# Nanobody mutations at the interface with a PIN domain-containing protein

The target is a PIN domain-containing protein from Gammaproteobacteria.

Target sequence: MILVDTAIWVNHLHQRNEELSALLDNDAILIHPFVIGELACGSLRHRRRVLTGLHEIPSIDMVSNRGVMDFIERNALFSVGIGWIDAHLLAATARTEGCQLWTRDKRLQFQAERLNISHSCVYA

Starting nanobody, numbered sequentially: QVQLQESGGGLVQAGGSLRLSCAASGSVTNVIATTWYRQAPGKQREWVATMLAGGKTLYASSVEGRFTLSRDNAKNTVYLQMNSLKPEDTAVYYCNLVQGRRNYWGQGTQVTVSS

This is the structural model for those sequences.
């Protein structure tokens, strides 16, 4: 299973990502509720249809806020240039067996690679 | 741990064929997916094709109908048969294997299609 970050979704909604489309069609994608929330705060073409479709994607099991605070400390995720939602994505991915995080944000990708939960490893 | 070795790249005339191999060695168990990506000079890495654990094959529209994935489980090898090659297929082809939570990458194999 692959958890997809907000930026990948934004790009896909502007220009179809063939890999993401193929994975969606084969039930290989999970979505995080905070990613839906971030997308909802943006400018969405065909807003109602897009949000309805996002809610039909299977949701990853969230880690509690306290659990994410503990996850940040255990994995030294402070002062590394990632935000609270990024930490939620990492924690939910790490908790979910067979799940990987897909991101193009270099700092988030580095942390996902260090935690061995990155979908696509292009790190320089 | 798993090591990947791509092979089968080379120089071919337009309209020709090549078969790429992604051979996995080491502790190969419960492979979730094997994916081919390619990267041409000065371009971003592009998704080509994915084989999922159940054997389902997925293709980018630019290669569908021309490229075919297959697997030899006895050799822990995934093949990419590339037919009707075009100059725009020229790239370094990378194999990615997902097992458990880990990604494994090969070093890449060069494919050059001349007109």

None of the binders described here has been made or assayed, and all structures and effects on binding are computed predictions.

## The CDR2 and CDR3 contacts

The first step mutates Leu58 to Lys in the binder's CDR2, where the leucine rests against target Ala22 and Asn26. Carrying this mutation, the binder is predicted to interact with the target far more weakly than the running best, which is the starting design. The variant cannot be placed reliably, so its contacts offer no explanation, and Leu58 stays.

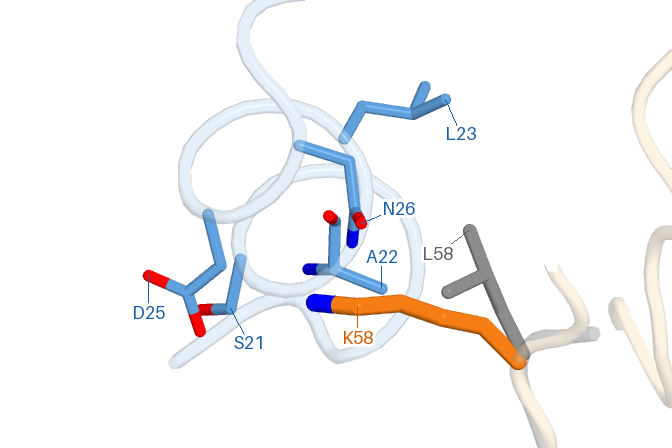
Leu58 to Lys, overlaid on the earlier pose near target Ala22, Asp25 and Asn26, with the old side chain gray, the new one orange and target residues blue. Each close-up shows one of several predicted models, with close polar atoms joined by dashes; only those that persist from model to model count as bonds in the text.

The next step changes three CDR3 residues: Arg101 to Gly, Arg102 to Pro and Asn103 to Gly. Arg101 hydrogen-bonds to the backbone of target Thr93, Ala94 and Thr96, Asn103 does so to that of Ser118, and Arg102 only grazes Gln100 and Asn116. Per the model, binding moves downward relative to the running best. No dependable pose emerges. Removing two hydrogen-bonding side chains is a plausible cause, although the three mutations cannot be judged separately.

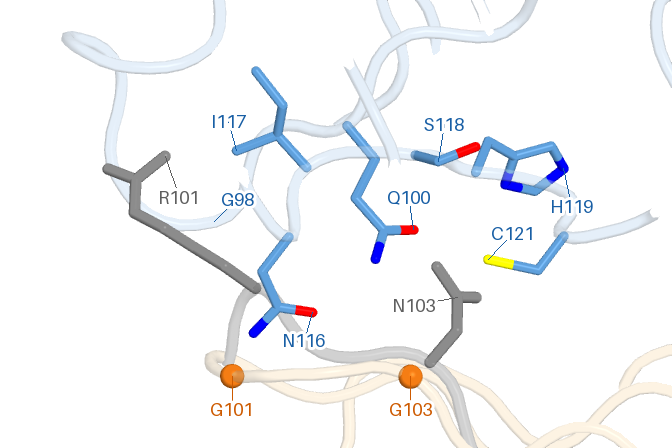
Arg101 to Gly and Asn103 to Gly, overlaid on the earlier pose near target Gly98, Gln100 and Ser118.

Back in CDR2, the mutation Leu52 to Thr replaces a residue that just brushes target Asn26. As a variant of the running best, this is predicted to be a much weaker binder. Its placement is uncertain, and so light an original contact does not account for so large a loss.

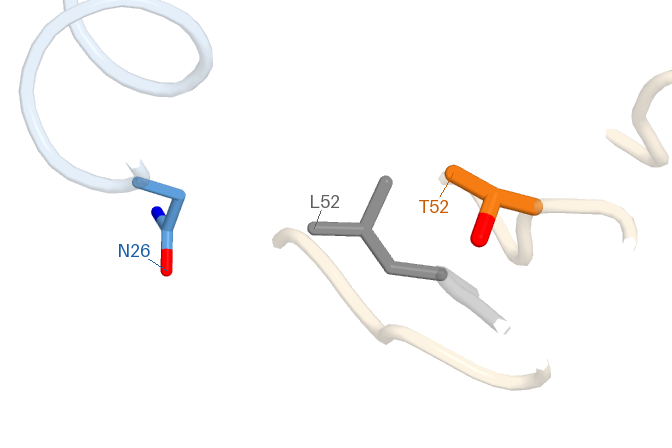
Leu52 to Thr beside target Asn26.

The fourth step combines Lys56 to Tyr, Arg101 to Gln and Asn103 to Ser. Lys56, in CDR2, lies against target Asn26, while the other two supply CDR3's bonds to the target backbone. Introduced together, the mutations give a predicted affinity that is severely compromised, and the binding geometry is unresolved. Glutamine and serine can still form hydrogen bonds but may be too short to reach the original partners; the tyrosine could also be responsible.

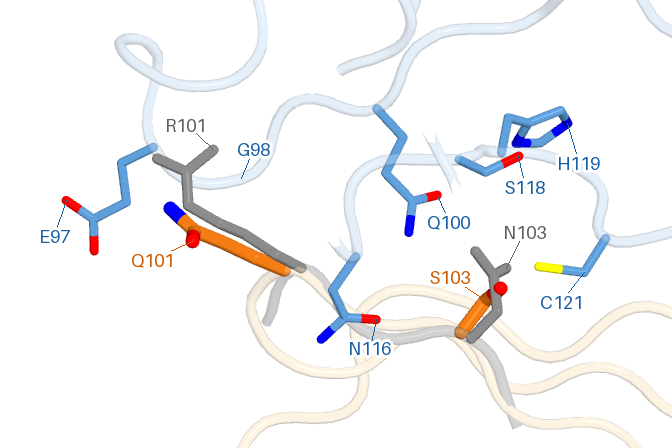
Arg101 to Gln and Asn103 to Ser, overlaid on the earlier pose near target Gly98, Gln100 and Ser118.

Another combination is Leu58 to Asn, Arg101 to Asn and Arg102 to His. These positions meet, respectively, target Ala22 and Asn26, the backbone of Thr93, Ala94 and Thr96, and the edges of Gln100 and Asn116. Were the binder to take on all three, the expected result would be a large loss of binding. Again there is no trustworthy pose. The three unfavorable combinations all replace Arg101, which suggests that it matters without isolating its role.

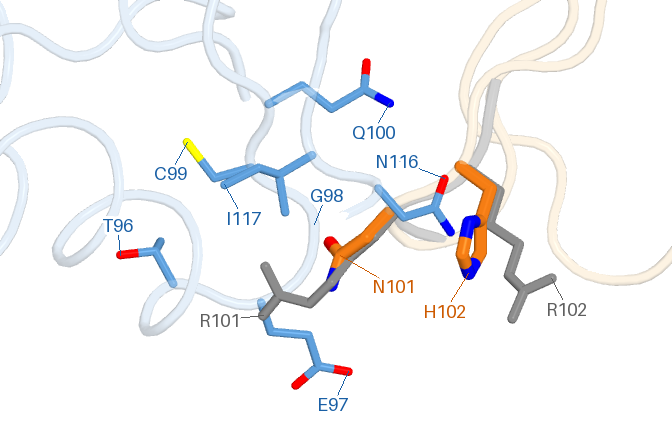
Arg101 to Asn and Arg102 to His, overlaid on the earlier pose near target Thr96, Gln100 and Asn116.

The sixth step, Leu52 to Ser, revisits the glancing contact with target Asn26. Adding this mutation should, by the prediction, make binding much weaker. The model finds no settled arrangement for the complex. Taken with the threonine result, this suggests that a small polar side chain is a poor substitute here, and the starting design remains the running best.

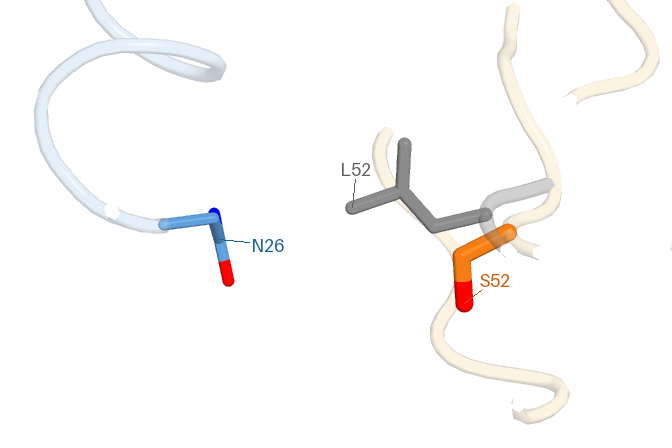
Leu52 to Ser, overlaid on the earlier pose beside target Asn26.

## CDR1 and the region around target Gln100

In CDR1, the mutation Ile32 to Pro alters a residue in marginal contact with target Gly98. Carrying the proline, the binder forms a modelled interaction that is stronger than that of the running best. Pro32 has no persistent contact of its own, but hydrogen bonds appear from binder Lys56 to target Asn26 and from binder Asn103 to target Gln100. The benefit is probably indirect, perhaps through the shape of the loop, and the mutation is carried forward.

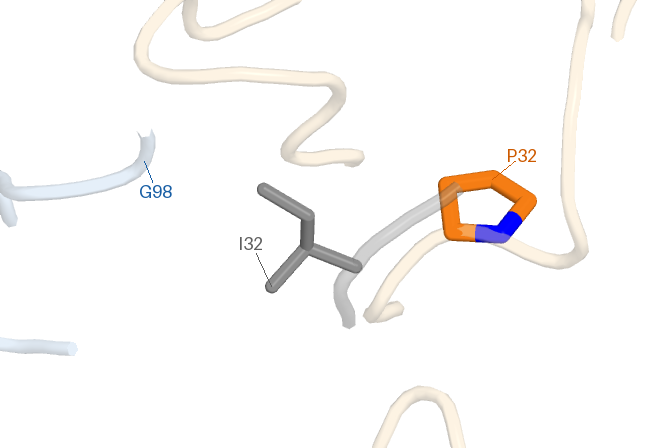
Ile32 to Pro near target Gly98.

The neighboring mutation, Ala33 to Arg, starts from a residue with no consistent hold on the target. Per the model, binding moves upward relative to the running best. The arginine lies against target Ile2 and hydrogen-bonds to Gln100, while binder Asn103 gives up its bond to that glutamine. A long side chain with a hydrogen-donating tip apparently spans a gap that alanine cannot. Arg33 joins Pro32 in the running best.

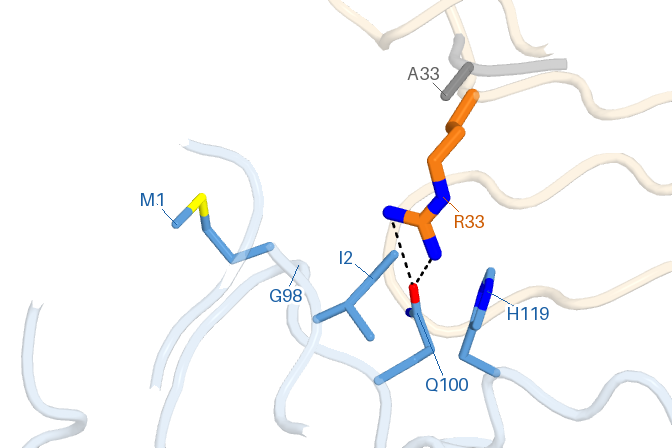
Ala33 to Arg among target Ile2, Gln100 and His119.

## The surfaces at target Asn26 and Gln100

The ninth step mutates Leu52 to Phe, the leucine now lightly touching target Leu23, Asn26 and Ala28. As a variant of the running best, this is a far weaker binder in the prediction. Yet the ring settles against Leu23 and Asn26, and binder Asn103 regains its bond to target Gln100. These contacts do not explain the loss, and the mutation is set aside.

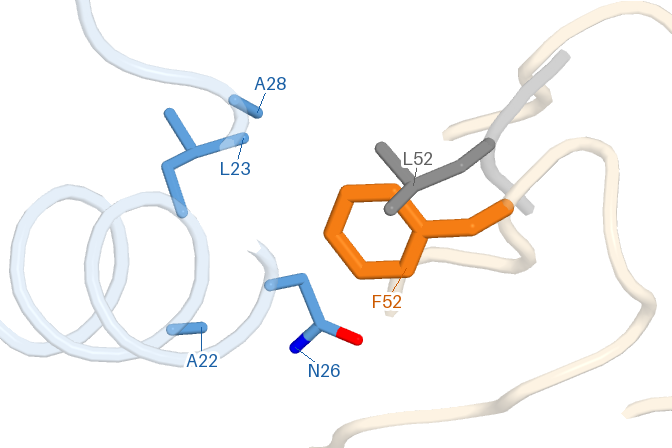
Leu52 to Phe near target Leu23, Asn26 and Ala28.

Next, Leu58 to Arg replaces the side chain covering target Ala22 and Asn26. Introduced into the binder, it gives a computed affinity that is compromised. Arg58 keeps the Ala22 contact and forms a salt bridge with target Asp25. Elsewhere, binder Arg45 gains a bond to target Ser120, and binder Arg101 engages target Thr96 and Gly98. However, neither position 58 nor Lys56 now packs against target Asn26. In this setting, that loss may outweigh an exposed salt bridge, which must compete with water. Leu58 is retained.

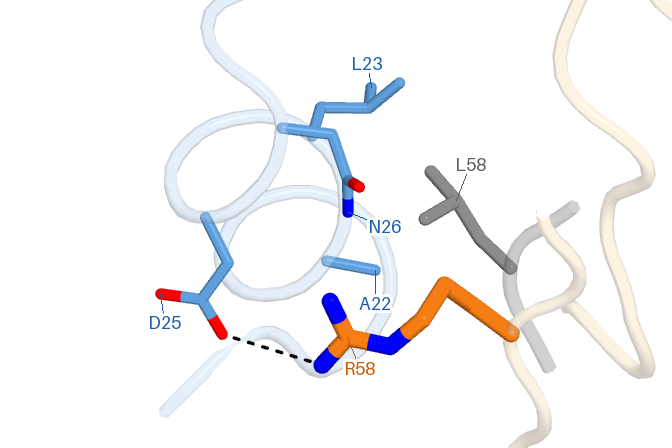
Leu58 to Arg near target Ala22, Asp25 and Asn26.

The following step joins Thr35 to Ile, Leu52 to Arg and Gly100 to Ala, one in each CDR. Thr35 skims target Glu19, Leu52 skims Leu23, Asn26 and Ala28, and the backbone of binder Gly100 hydrogen-bonds to target Gln100. Were the binder to adopt this set, the predicted result would be a large loss of binding. Ile35 only grazes target Glu19, His119 and Ser120, Arg52 bonds to the backbone of Asn26, and Ala100 makes no lasting contact. Binder Arg101 picks up bonds to target Thr96 and Gln100. The loop may need glycine's flexibility, but no single mutation can be blamed, and none is kept.

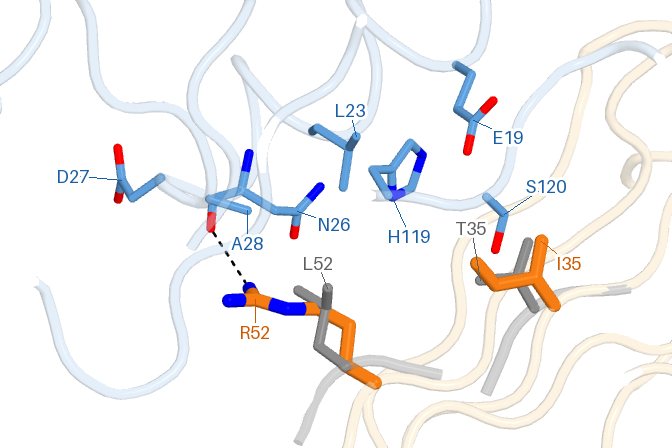
Leu52 to Arg and Thr35 to Ile near target Glu19, Asn26, His119 and Ser120.

In CDR3, Val98 to Thr changes a residue that sits against target Gln100. Adding the mutation is expected to make binding weaker. Threonine preserves the contact, and binder Asn103 recovers its bond to Gln100. Since the two side chains are similar in shape, the cost may come from partly burying a hydroxyl group in place of a methyl. Val98 stays.

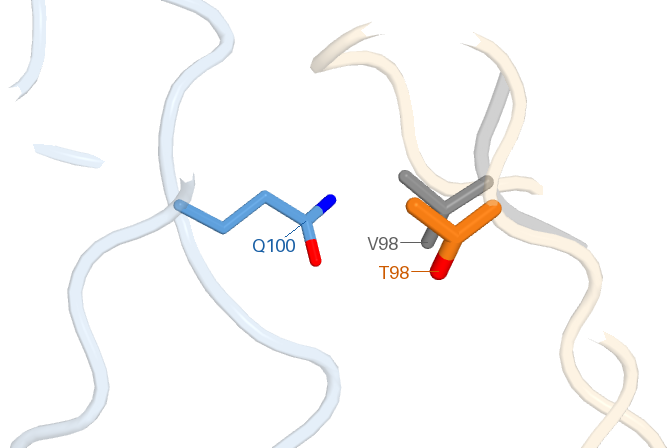
Val98 to Thr against target Gln100.

The thirteenth step mutates Lys56 to Leu in CDR2, where lysine both leans on target Asn26 and hydrogen-bonds to it. Carrying leucine, the binder has a weaker predicted interaction than the running best. The packing survives but the hydrogen bond, which leucine's side chain cannot make, does not. That probably explains the decline, and Lys56 is retained.

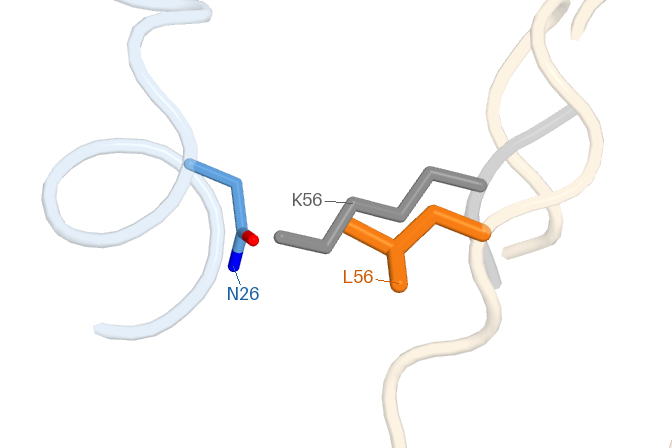
Lys56 to Leu beside target Asn26.

## The loops facing target Asn116 and Ala22

The mutation Arg102 to Ile concerns a CDR3 residue that scarcely reaches target Asn116. Per the model, binding moves upward from the running best. Ile102 fits against Asn116, while the adjacent binder Arg101 gains bonds to the backbone of target Thr93 and Thr96 and contact with Gly98. The branched side chain may steady the loop in a shape that suits its neighbor. Ile102 is carried forward.

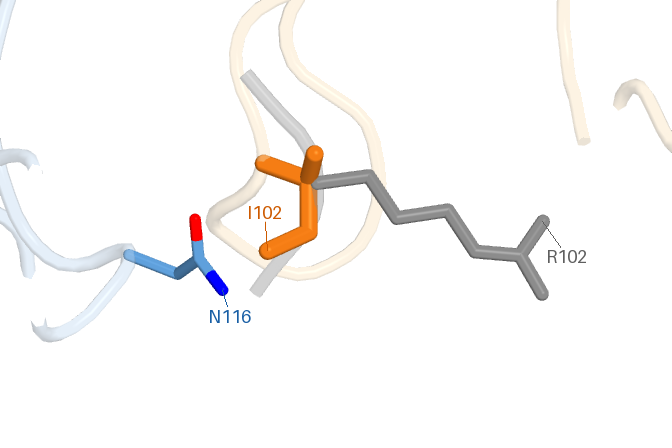
Arg102 to Ile beside target Asn116.

The next step brings together Pro32 to Thr, Leu52 to Phe and Leu58 to Arg. Beforehand, Pro32 makes no stable contact, Leu52 rests on target Asn26 and Leu58 on target Ala22. As a variant of the running best, the triple mutant is predicted to be a stronger binder. Thr32 remains clear of the target, Phe52 covers Leu23 and Asn26, and Arg58 lies on Ala22 without the earlier salt bridge. Binder Arg33 adds a bond to target His119, while binder Val98 and Ile102 lose their packing against Gln100 and Asn116.

Phe52 and Arg58 are each unfavorable alone in an earlier background, so their effects appear to depend on one another, on Thr32 or on Ile102. The contacts cannot distinguish these possibilities, and all three mutations enter the running best.

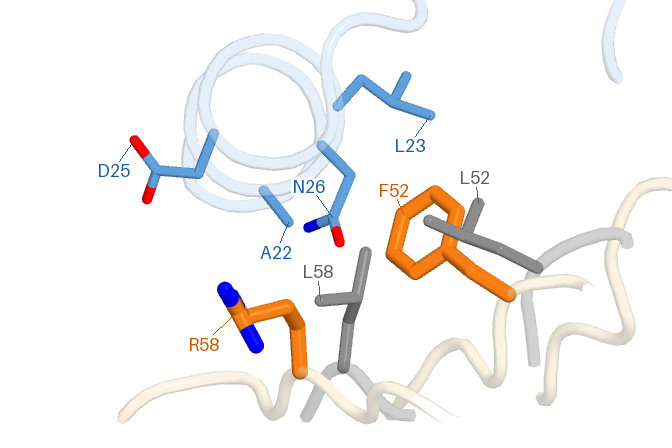
Leu52 to Phe and Leu58 to Arg near target Ala22, Leu23 and Asn26.

The mutation Arg58 to Ser then shortens the side chain lying on target Ala22. Introduced into the binder, it gives a predicted affinity that is roughly conserved. Serine only brushes Ala22 and Asn26, and binder Val98 returns to target Gln100. In this background, neither the length nor the charge of Arg58 seems essential, but the running best is unchanged.

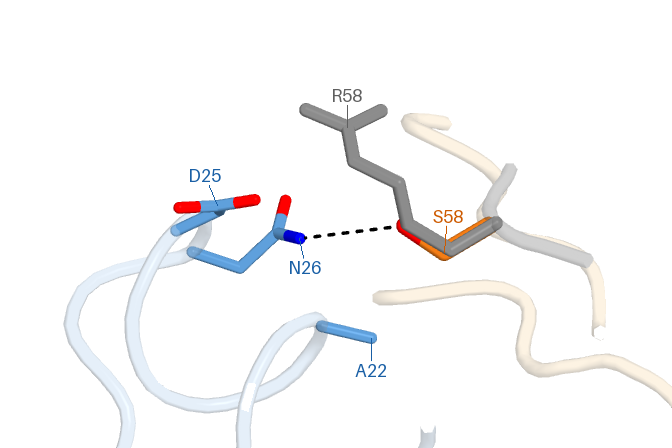
Arg58 to Ser near target Ala22, Asp25 and Asn26.

## What the target asks of a binder

The best design overall comes from the fifteenth step and differs from the start by Thr32, Arg33, Phe52, Arg58 and Ile102. It is predicted to bind far better than the starting nanobody, with a confidently modelled interface.

Final sequence: QVQLQESGGGLVQAGGSLRLSCAASGSVTNVTRTTWYRQAPGKQREWVATMFAGGKTRYASSVEGRFTLSRDNAKNTVYLQMNSLKPEDTAVYYCNLVQGRINYWGQGTQVTVSS

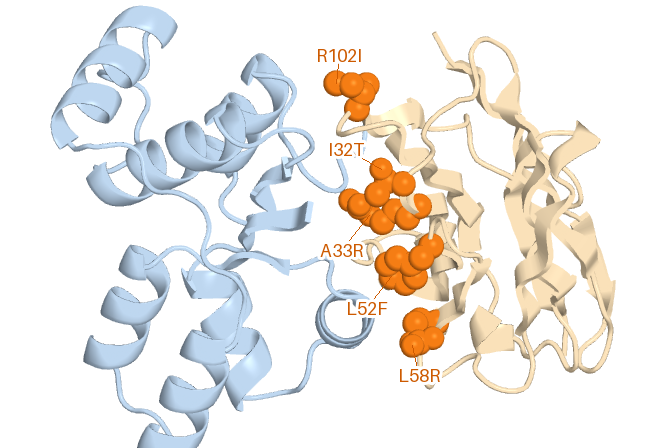
The final complex, with the target pale blue, the binder pale orange and side chains that differ from the start as orange spheres.

The predictions favor an interface built on aromatic and polar framework residues, although these are never varied here. Binder Trp47 covers target Glu18, Glu19 and Ala22, Ser61 bonds to Glu18, and Tyr37 bonds to Glu19 and Ser120. Binder Arg45 and Trp105 hold the target segment from Ser120 to Val122.

In the loops, the predictions favor long hydrogen-bond donors. Binder Arg33 reaches target Ile2, Gln100 and His119, while Arg101 bonds to the backbone of target Thr93, Ala94, Thr96 and Cys99. Asn103 complements them by bonding to target Gln100 and the Ser118 backbone. Binder position 56 does better with lysine than leucine, position 98 with valine than threonine, and position 102 with isoleucine than arginine.

Near target Leu23 and Asn26, the predictions favor a large hydrophobic residue at binder position 52, with phenylalanine succeeding only alongside other mutations. Position 58 prefers leucine to lysine or arginine in the earlier designs, but accepts arginine or serine in the final one. The changes to avoid are small polar residues at 52 and, less certainly, shorter replacements for Arg101. An added contact, even a salt bridge, does not by itself signal better predicted binding.